The target was an FAD-binding PCMH-type domain-containing protein, possibly represented here by a single domain. Its site combined a largely hydrophobic patch, built around short helical segments, with loops rich in charged side chains.

Target sequence: MKPPHFEYHAPTSVEEACALLSSLEDAKVLAGGQSLVPLLNFRLARPAHLVDINRIPNLDRIYERDGGVAVQALARQADVEDSQLAARRCPLLVSAVRLVAHRVIRNRGTVCGSLAHADPASELPAVLLALRGHVVARSTRGSRIIPAGDFFTGVMETRLAHDELLVEAWFPASTGRFAIAEESRRHGDFALAGAVRYGDRLALFGVAPTPVLADRIDPTHGLQPSGDLEASPEFRLHLVRVLTEKVFAA

Starting minibinder, 93 residues: GDDDDDFSRDDWKDYYFFMIETALRYFKYEIRHAKKNKKKGGDLERLKEQLEELLRDFRFYARFFGDDDDDDTRDYFDDSDDELMWLLRLLNI

Here is the predicted structure of the unmutated complex.
């Protein structure tokens, strides 16, 4: 099956990209393409327009600000994995990136793309939440900061407006006690459940429509995970308890 | 020497399985959302048609990878086929 017809745009500046997103109906941003391209190939996403940001210069930096790590829209997951800055300032982020899929995927996939896709089982949204990070959105109206606690609103849904480009994610320093653990069916697959610990904070992924903060003592409180062929809701709740113990034992 | 002209057979399998898993997760979420919110019958029928097309494409690709590979690769394809069929049953087909 081949992808549906769409119009392709390759802006060379953030301003041009934002103008396109503001004026076009039914447009999707193409960055790393690791979430979007499969959906196009199987006709599960049928946007009228693709706005390819890969030709925008100076949008792939990984840099220090406010003691933490800023990761721009085109910074690849593999570049973060290899970043000495990220390893020093935010080792939790590096640990989490290593759990994302396989290296071949991380070579093209972006951190910001994973956050914008917001799959409930994704690792990076939970890390952003656990660290109380934020994202930066640009539009023709300017820039705004969206805290992690406000950004993820549902299954593959975020506070990002249709005319906004996610240009940067900021991860606070994670030099204190941290851990991340997940259980998956196969190496490289999306997690059945996962837990992120930083200090006394716990964030869970794979067990709710969004990443959620949870209580270390009663981590399954209020959770109603979905069941599927590979894991019952009860098994996912069991995994939450096991993974919570694991990340706090580290 | 032979870096990325050598996109290995394992690299291609990892990439394809990631693509299939991404599509399966999309379907899983969309079907559950449509059924929970009692979406119109037209929306559910569209999801069914898309899932049937995905199953046909998946089975076509499975012959390219599964026939040449070990038992673990065949298990991946069989597990994915089972999940696709399970999703079709959720649509009451």
């Amino acid at each position: 099956m081949k992808p549906p017809h769409f119009e392709y745009h390759a802006p060379t500046s953030v301003e041009e990209a934002c103008a396109l997103l503001s004026s076009l109906e039914d447009a999707k941003v193409l960055a790393g393409g690791q979430s979007l391209v499969p959906l196009l190939n199987f006709r599960l996403a049928r946007p009228a327009h693709l706005v390819d940001i890969n030709r925008i210069p100076n949008l792939d930096r990984i840099y220090e600000r406010d003691g933490g790590v800023a990761v721009q829209a085109l910074a690849r997951q593999a570049d973060v994995e290899d970043s000495q800055l990220a390893a020093r300032r935010c080792p939790l982020l590096v640990s989490a990136v290593r759990l994302v899929a396989h290296r071949v995927i991380r070579n093209r996939g972006t951190v910001c793309g994973s956050l914008a896709h917001a799959d409930p089982a994704s690792e990076l949204p939970a890390v952003l939440l656990a660290l109380r990070g934020h994202v930066v959105a640009r539009s023709t109206r300017g820039s705004r900061i969206i805290p992690a606690g406000d950004f993820f609103t549902g299954v593959m849904e975020t506070r990002l407006a249709h005319d906004e480009l996610l240009v940067e994610a900021w991860f606070p320093a994670s030099t204190g006690r941290f851990a991340i653990a997940e259980e998956s069916r196969r190496h490289g697959d999306f997690a059945l459940a996962g837990a992120v610990r930083y200090g006394d904070r716990l964030a869970l992924f794979g067990v709710a429509p969004t990443p959620v903060l949870a209580d270390r003592i009663d981590p399954t409180h209020g959770l109603q995970p979905s069941g599927d062929l590979e894991a019952s809701p009860e098994f996912r709740l069991h995994l939450v308890r096991v993974l919570t113990e694991k990340v706090f034992a580290a | 020497g032979d870096d990325d002209d050598d996109f290995s057979r394992d690299d291609w399998k990892d990439y394809y399985f990631f693509m299939i898993e991404t599509a399966l997760r999309y379907f899983k979420y969309e079907i559950r959302h449509a059924k929970k919110n009692k979406k119109k019958g037209g929306d559910l029928e569209r999801l069914k048609e898309q899932l049937e097309e995905l199953l046909r494409d998946f089975r076509f690709y499975a012959r390219f990878f599964g026939d040449d590979d070990d038992d673990d690769t065949r298990d991946y394809f069989d597990d994915s086929d089972d999940e696709l069929m399970w999703l079709l049953r959720l649509l009451n087909i």

All structures and binding outcomes described here were computed, and none was measured.

In the starting model, binder helix 2 ran across the site. Its Phe18 lay among target Gln34, Ala101, Ile105 and Phe190, and the following turns covered target Pro38, Phe42 and Leu44. Helix 3 approached the target's N-terminus, while helix 4 faced target Arg186, Asp228 and Leu229. This design was the first running best.

## Mutant 1: positions 46 and 82

Changing binder arginine 46 to methionine and aspartate 82 to glutamate left predicted binding about the same. Met46 removed a positive charge near the target's own Arg46, and the longer Glu82 reached target Leu229 more fully. Binder Tyr29, however, lost contacts that included its hydrogen bond to target Asp119, perhaps cancelling any gain. Neither replacement was kept.

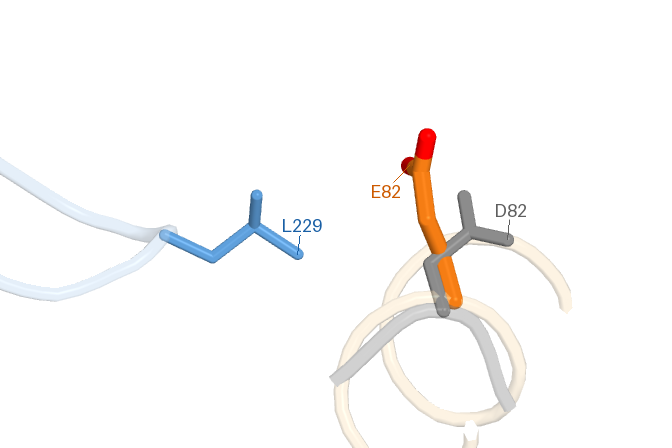
Aspartate 82 to glutamate beside target Leu229, with the old side chain gray, the new one orange and the target blue. In every panel, a dashed line is a polar contact in that particular model; the text follows the consensus of the predictions, so the two can differ.

## Mutant 2: positions 18 and 20

With phenylalanine 18 to aspartate and isoleucine 20 to threonine, the mutant came out behind in the prediction and was dropped. It could not be placed reliably on the target. A carboxylate was probably a poor occupant of the ring's mostly nonpolar niche, though threonine also offered less hydrophobic surface to target Phe42.

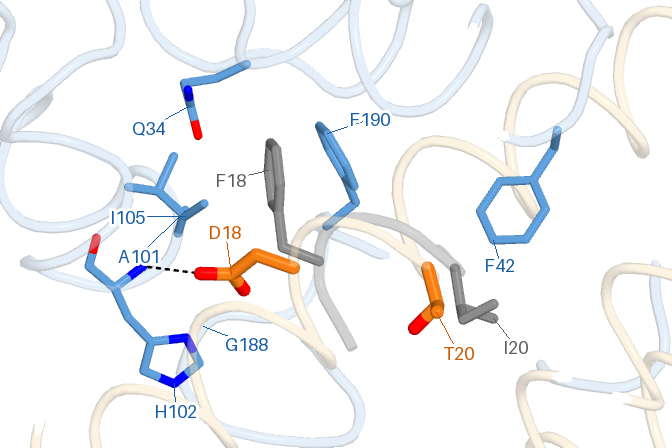
Phenylalanine 18 to aspartate and isoleucine 20 to threonine, with target residues including Gln34, Phe42, Ile105 and Phe190.

## Mutant 3: positions 76 and 83

Computed binding went up with tyrosine 76 to phenylalanine and glutamate 83 to methionine. Either ring at 76 rested against target Arg186. Glu83 had sat near the like charge of target Asp228, whereas Met83 lay against target Leu229 and Glu230. Exchanging repulsion for nonpolar contact was a plausible cause, although the replacements were not tested separately. Binder Glu21 also gained a hydrogen bond to the backbone of target Phe190. This mutant became the running best.

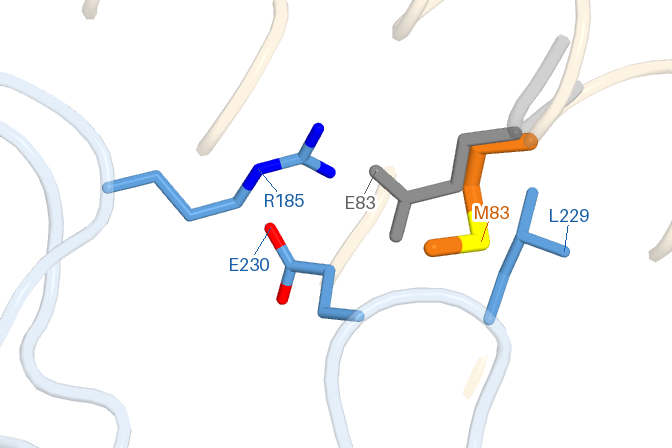
Glutamate 83 to methionine, with target Arg185, Leu229 and Glu230.

## Mutant 4: positions 53 and 72

Glutamate 53 to phenylalanine and aspartate 72 to alanine made little difference to the calculation, and the running best stood. Position 53 gave up a salt bridge with target Arg43 for contact with target Met1, possibly an even trade. Neither residue at 72 engaged the target consistently.

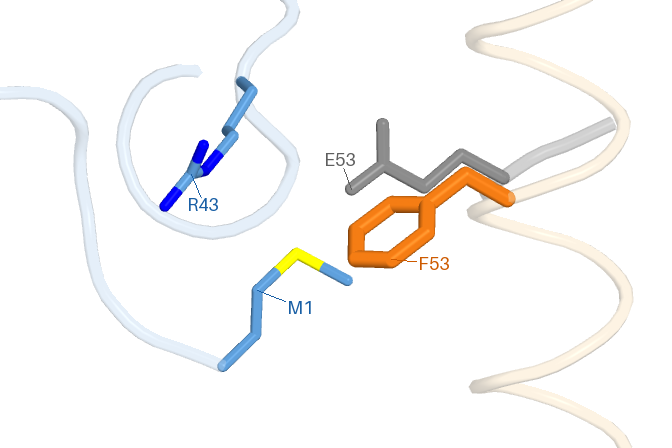
Glutamate 53 to phenylalanine, with target Met1 and Arg43.

## Mutant 5: positions 29 and 57

The mutant carrying tyrosine 29 to histidine and aspartate 57 to glutamine came out level in the prediction and was not retained. The smaller His29 still touched target Val155 but lost Pro120, Met156 and the hydrogen bond to Asp119. Gln57 hydrogen-bonded to the backbone of target Met1, which may have compensated.

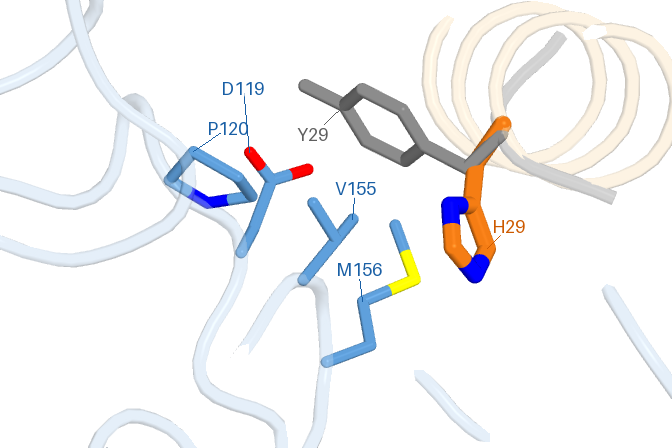
Tyrosine 29 to histidine, with target Asp119, Pro120, Val155 and Met156.

## Mutant 6: positions 20 and 53

Predicted binding was far weaker after isoleucine 20 to proline and glutamate 53 to glutamine, so both were discarded. The old residues had contacted target Phe42 and Arg43 respectively, but the mutant gave no dependable binding geometry. Proline lacks the amide hydrogen that helical hydrogen bonding requires and may have distorted helix 2.

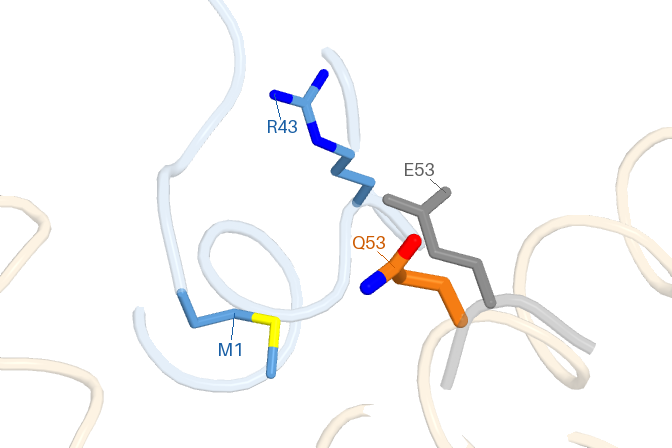
Glutamate 53 to glutamine, overlaid on the earlier design's pose, with target Met1 and Arg43.

## Mutant 7: positions 18 and 19

Phenylalanine 18 to tyrosine with methionine 19 to asparagine left computed binding essentially unchanged, and neither was adopted. Tyr18 kept the phenylalanine's neighbors, suggesting that the niche had room for a hydroxyl. Asn19 stayed on target Pro38 but no longer reached Asn41 or Phe42, at no evident net cost.

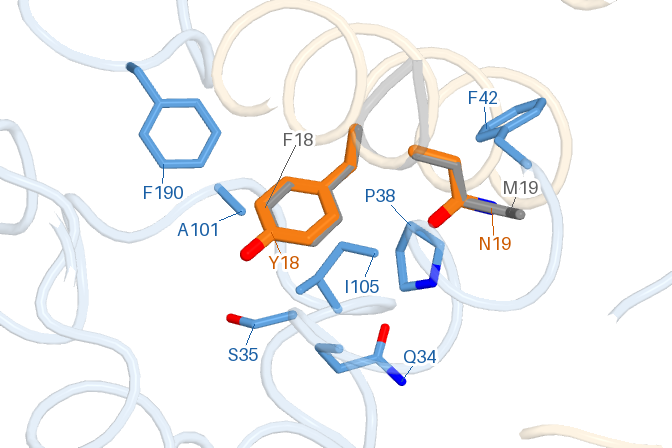
Phenylalanine 18 to tyrosine and methionine 19 to asparagine, with target residues including Pro38, Phe42, Ile105 and Phe190.

## Mutant 8: positions 7 and 27

The calculation disfavored phenylalanine 7 to tyrosine combined with phenylalanine 27 to isoleucine. Tyr7 still met target Val104, and Ile27 target Leu44, but the binder shifted. Its Met19 and Ile20 left target Phe42, its Glu21 lost the backbone hydrogen bond, and its Arg59 approached the like-charged target Arg186. That rearrangement probably outweighed a new contact between binder Leu51 and target Phe42. The mutant was set aside.

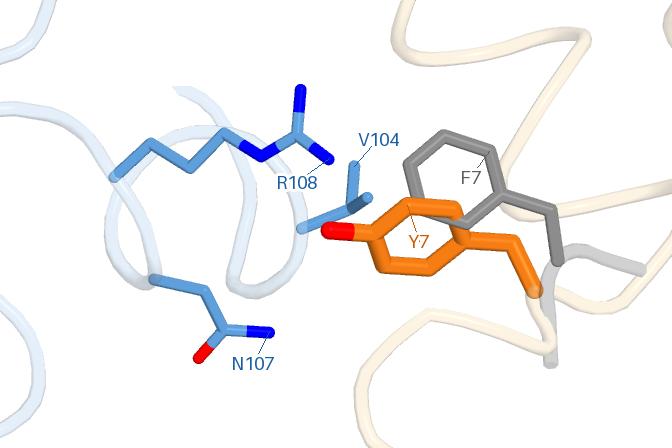
Phenylalanine 7 to tyrosine, with target Val104, Asn107 and Arg108.

## Mutant 9: positions 20 and 86

After isoleucine 20 to serine and tryptophan 86 to methionine, computed binding went down sharply, and the running best stayed. Ser20 made no lasting target contact, and binder Met19 also came away from target Phe42. Met86 retained target Leu229 but missed Asp228, which the broad indole had covered. Reduced burial at either place could have contributed.

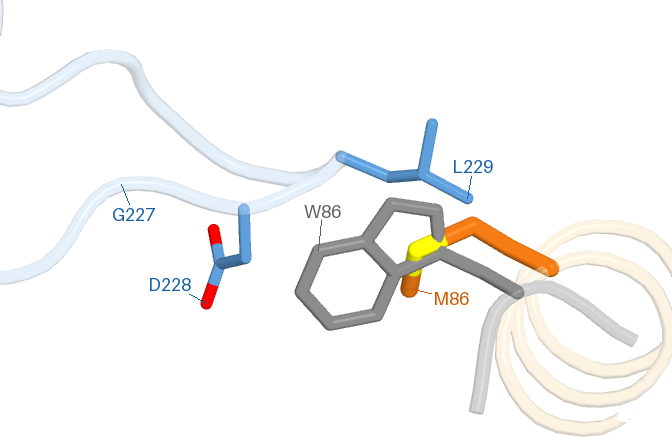
Tryptophan 86 to methionine, with target Gly227, Asp228 and Leu229.

## Mutant 10: positions 14 and 57

Aspartate 14 to glutamine and aspartate 57 to isoleucine gave a mutant predicted to bind about equally well. Gln14 leaned on target His102 as before, while position 57 went from grazing target Met1 to contacting Phe42. The added hydrophobic contact brought no clear benefit, and the pair was not kept.

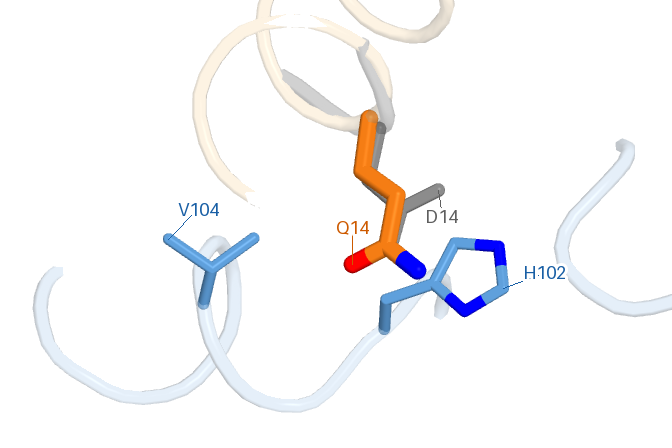
Aspartate 14 to glutamine, with target His102 and Val104.

## Mutant 11: positions 18 and 20

Phenylalanine 18 to proline plus isoleucine 20 to serine came out far behind in the prediction and went no further. No trustworthy complex emerged. The likely trouble was the loss of side chains that had covered target Ile105, Phe190 and Phe42, compounded by proline within the main binding helix.

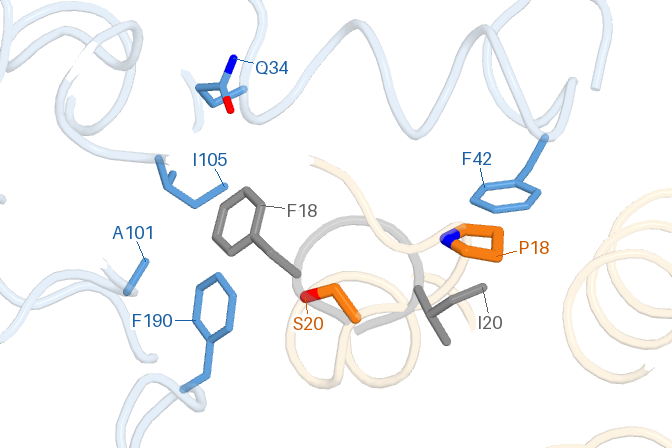
Phenylalanine 18 to proline and isoleucine 20 to serine, overlaid on the earlier design's pose, with target Gln34, Phe42, Ala101, Ile105 and Phe190.

## Mutant 12: positions 15 and 27

With tyrosine 15 to phenylalanine and phenylalanine 27 to tyrosine, the mutant was predicted to bind far worse and was rejected. The original rings had rested on target Ile105 and Leu44 respectively. The mutant's placement was uncertain, so contacts could not explain why removing one hydroxyl and adding another cost so much.

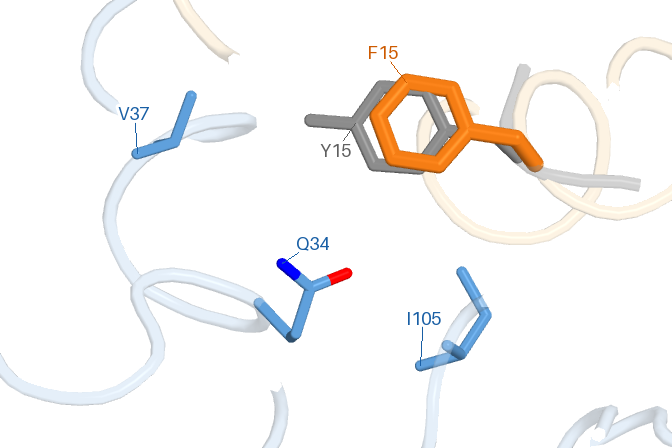
Tyrosine 15 to phenylalanine, with target Gln34, Val37 and Ile105.

## Mutant 13: positions 14 and 26

Aspartate 14 to leucine together with tyrosine 26 to valine was favored by the calculation. Leu14 kept target His102 and added Val104. Val26, although smaller than tyrosine, held target Leu39 and Leu44 and added Met156. Aliphatic side chains seemed to suit these largely nonpolar surfaces, though either replacement could have been responsible. Both entered the running best.

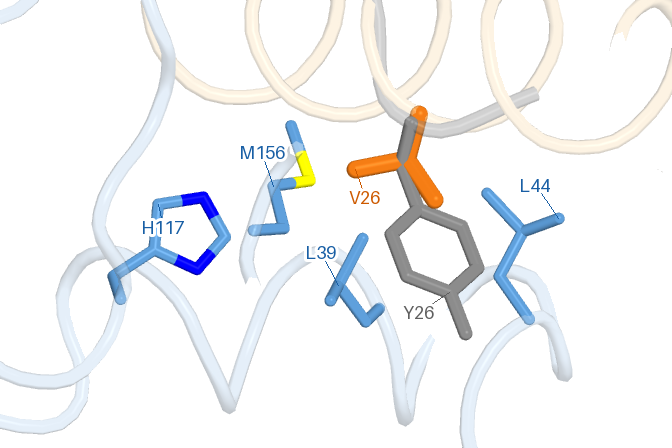
Tyrosine 26 to valine, with target Leu39, Leu44, His117 and Met156.

## Mutant 14: positions 7 and 53

Predicted binding hardly moved with phenylalanine 7 to tyrosine and glutamate 53 to asparagine, and neither was carried forward. Tyr7 lost its hold on target Val104, while Asn53 remained against target Met1, now joined by binder Asp57. These contacts appeared to tolerate some reshuffling.

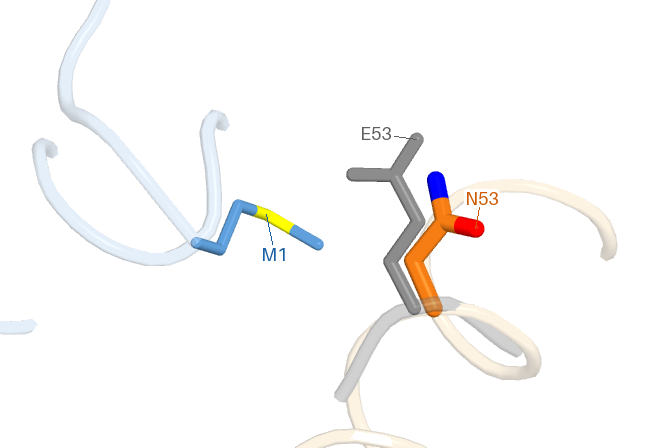
Glutamate 53 to asparagine, with target Met1.

## Mutant 15: positions 29 and 58

Tyrosine 29 to histidine and phenylalanine 58 to valine made predicted binding stronger, giving a new running best. His29 kept target Val155 but lost Pro120 and Met156, and neither residue at 58 made a consistent target contact. Elsewhere, binder Lys28 gained a salt bridge to target Glu230, and binder Asp57 and Asp72 met target Phe42 and Arg186 respectively, while binder Met19 and Ile20 left that phenylalanine. Because His29 had accompanied no gain in mutant 5, an indirect effect of Val58 was possible, but the backgrounds differed.

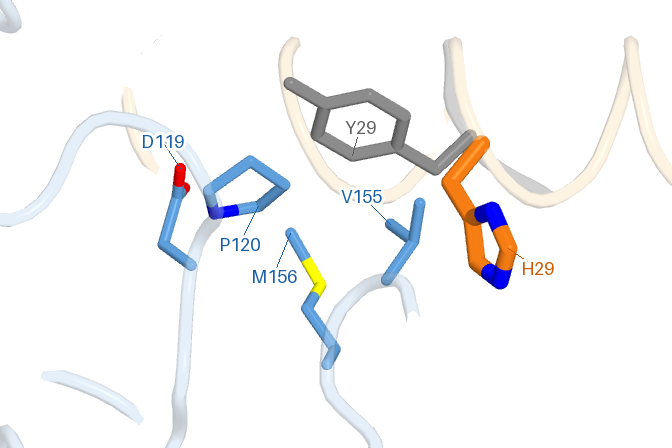
Tyrosine 29 to histidine, with target Asp119, Pro120, Val155 and Met156.

## The final design

Mutant 15 was the best overall, far ahead of the start in the prediction and with a confidently modelled interface. It carried Leu14, Val26, His29, Val58, Phe76 and Met83.

Final sequence: GDDDDDFSRDDWKLYYFFMIETALRVFKHEIRHAKKNKKKGGDLERLKEQLEELLRDVRFYARFFGDDDDDDTRDFFDDSDDMLMWLLRLLNI

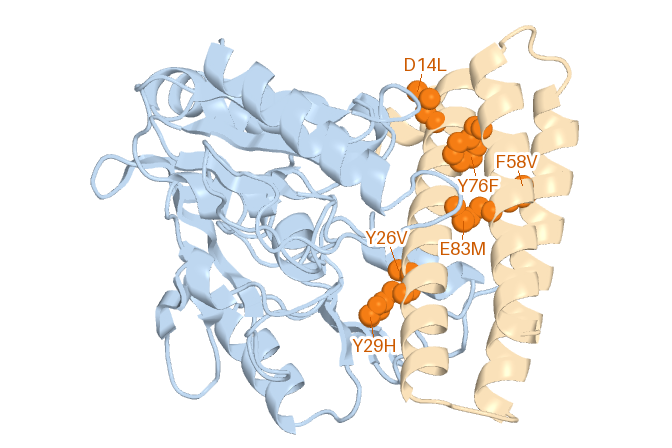
The final complex, with the target pale blue, the binder pale orange and side chains that differ from the start as orange spheres.

The predictions favored an unbroken helix 2 with a hydrophobic face. That meant an aromatic ring at binder position 18, against target Ile105 and Phe190, and aliphatic residues at 14 and 26. They also favored retaining binder Tyr15 and Phe27, although these were only changed in paired replacements. Every mutant lacking Ile20 fell behind in the calculation, yet its target contact was absent from the final model, so its role may have been partly structural.

Around that face, the favored models placed binder Arg25 against target Asp119, Lys28 against target Asp228 and Glu230, and Asp79 against target Arg185 and Arg186. Binder Met83 and Trp86 supplied nonpolar bulk at target Leu229, while positions 53 and 57 accepted varied chemistry. The calculations argued against proline in helix 2, small polar residues at 18 or 20 and, more tentatively, an acid at 83 beside target Asp228.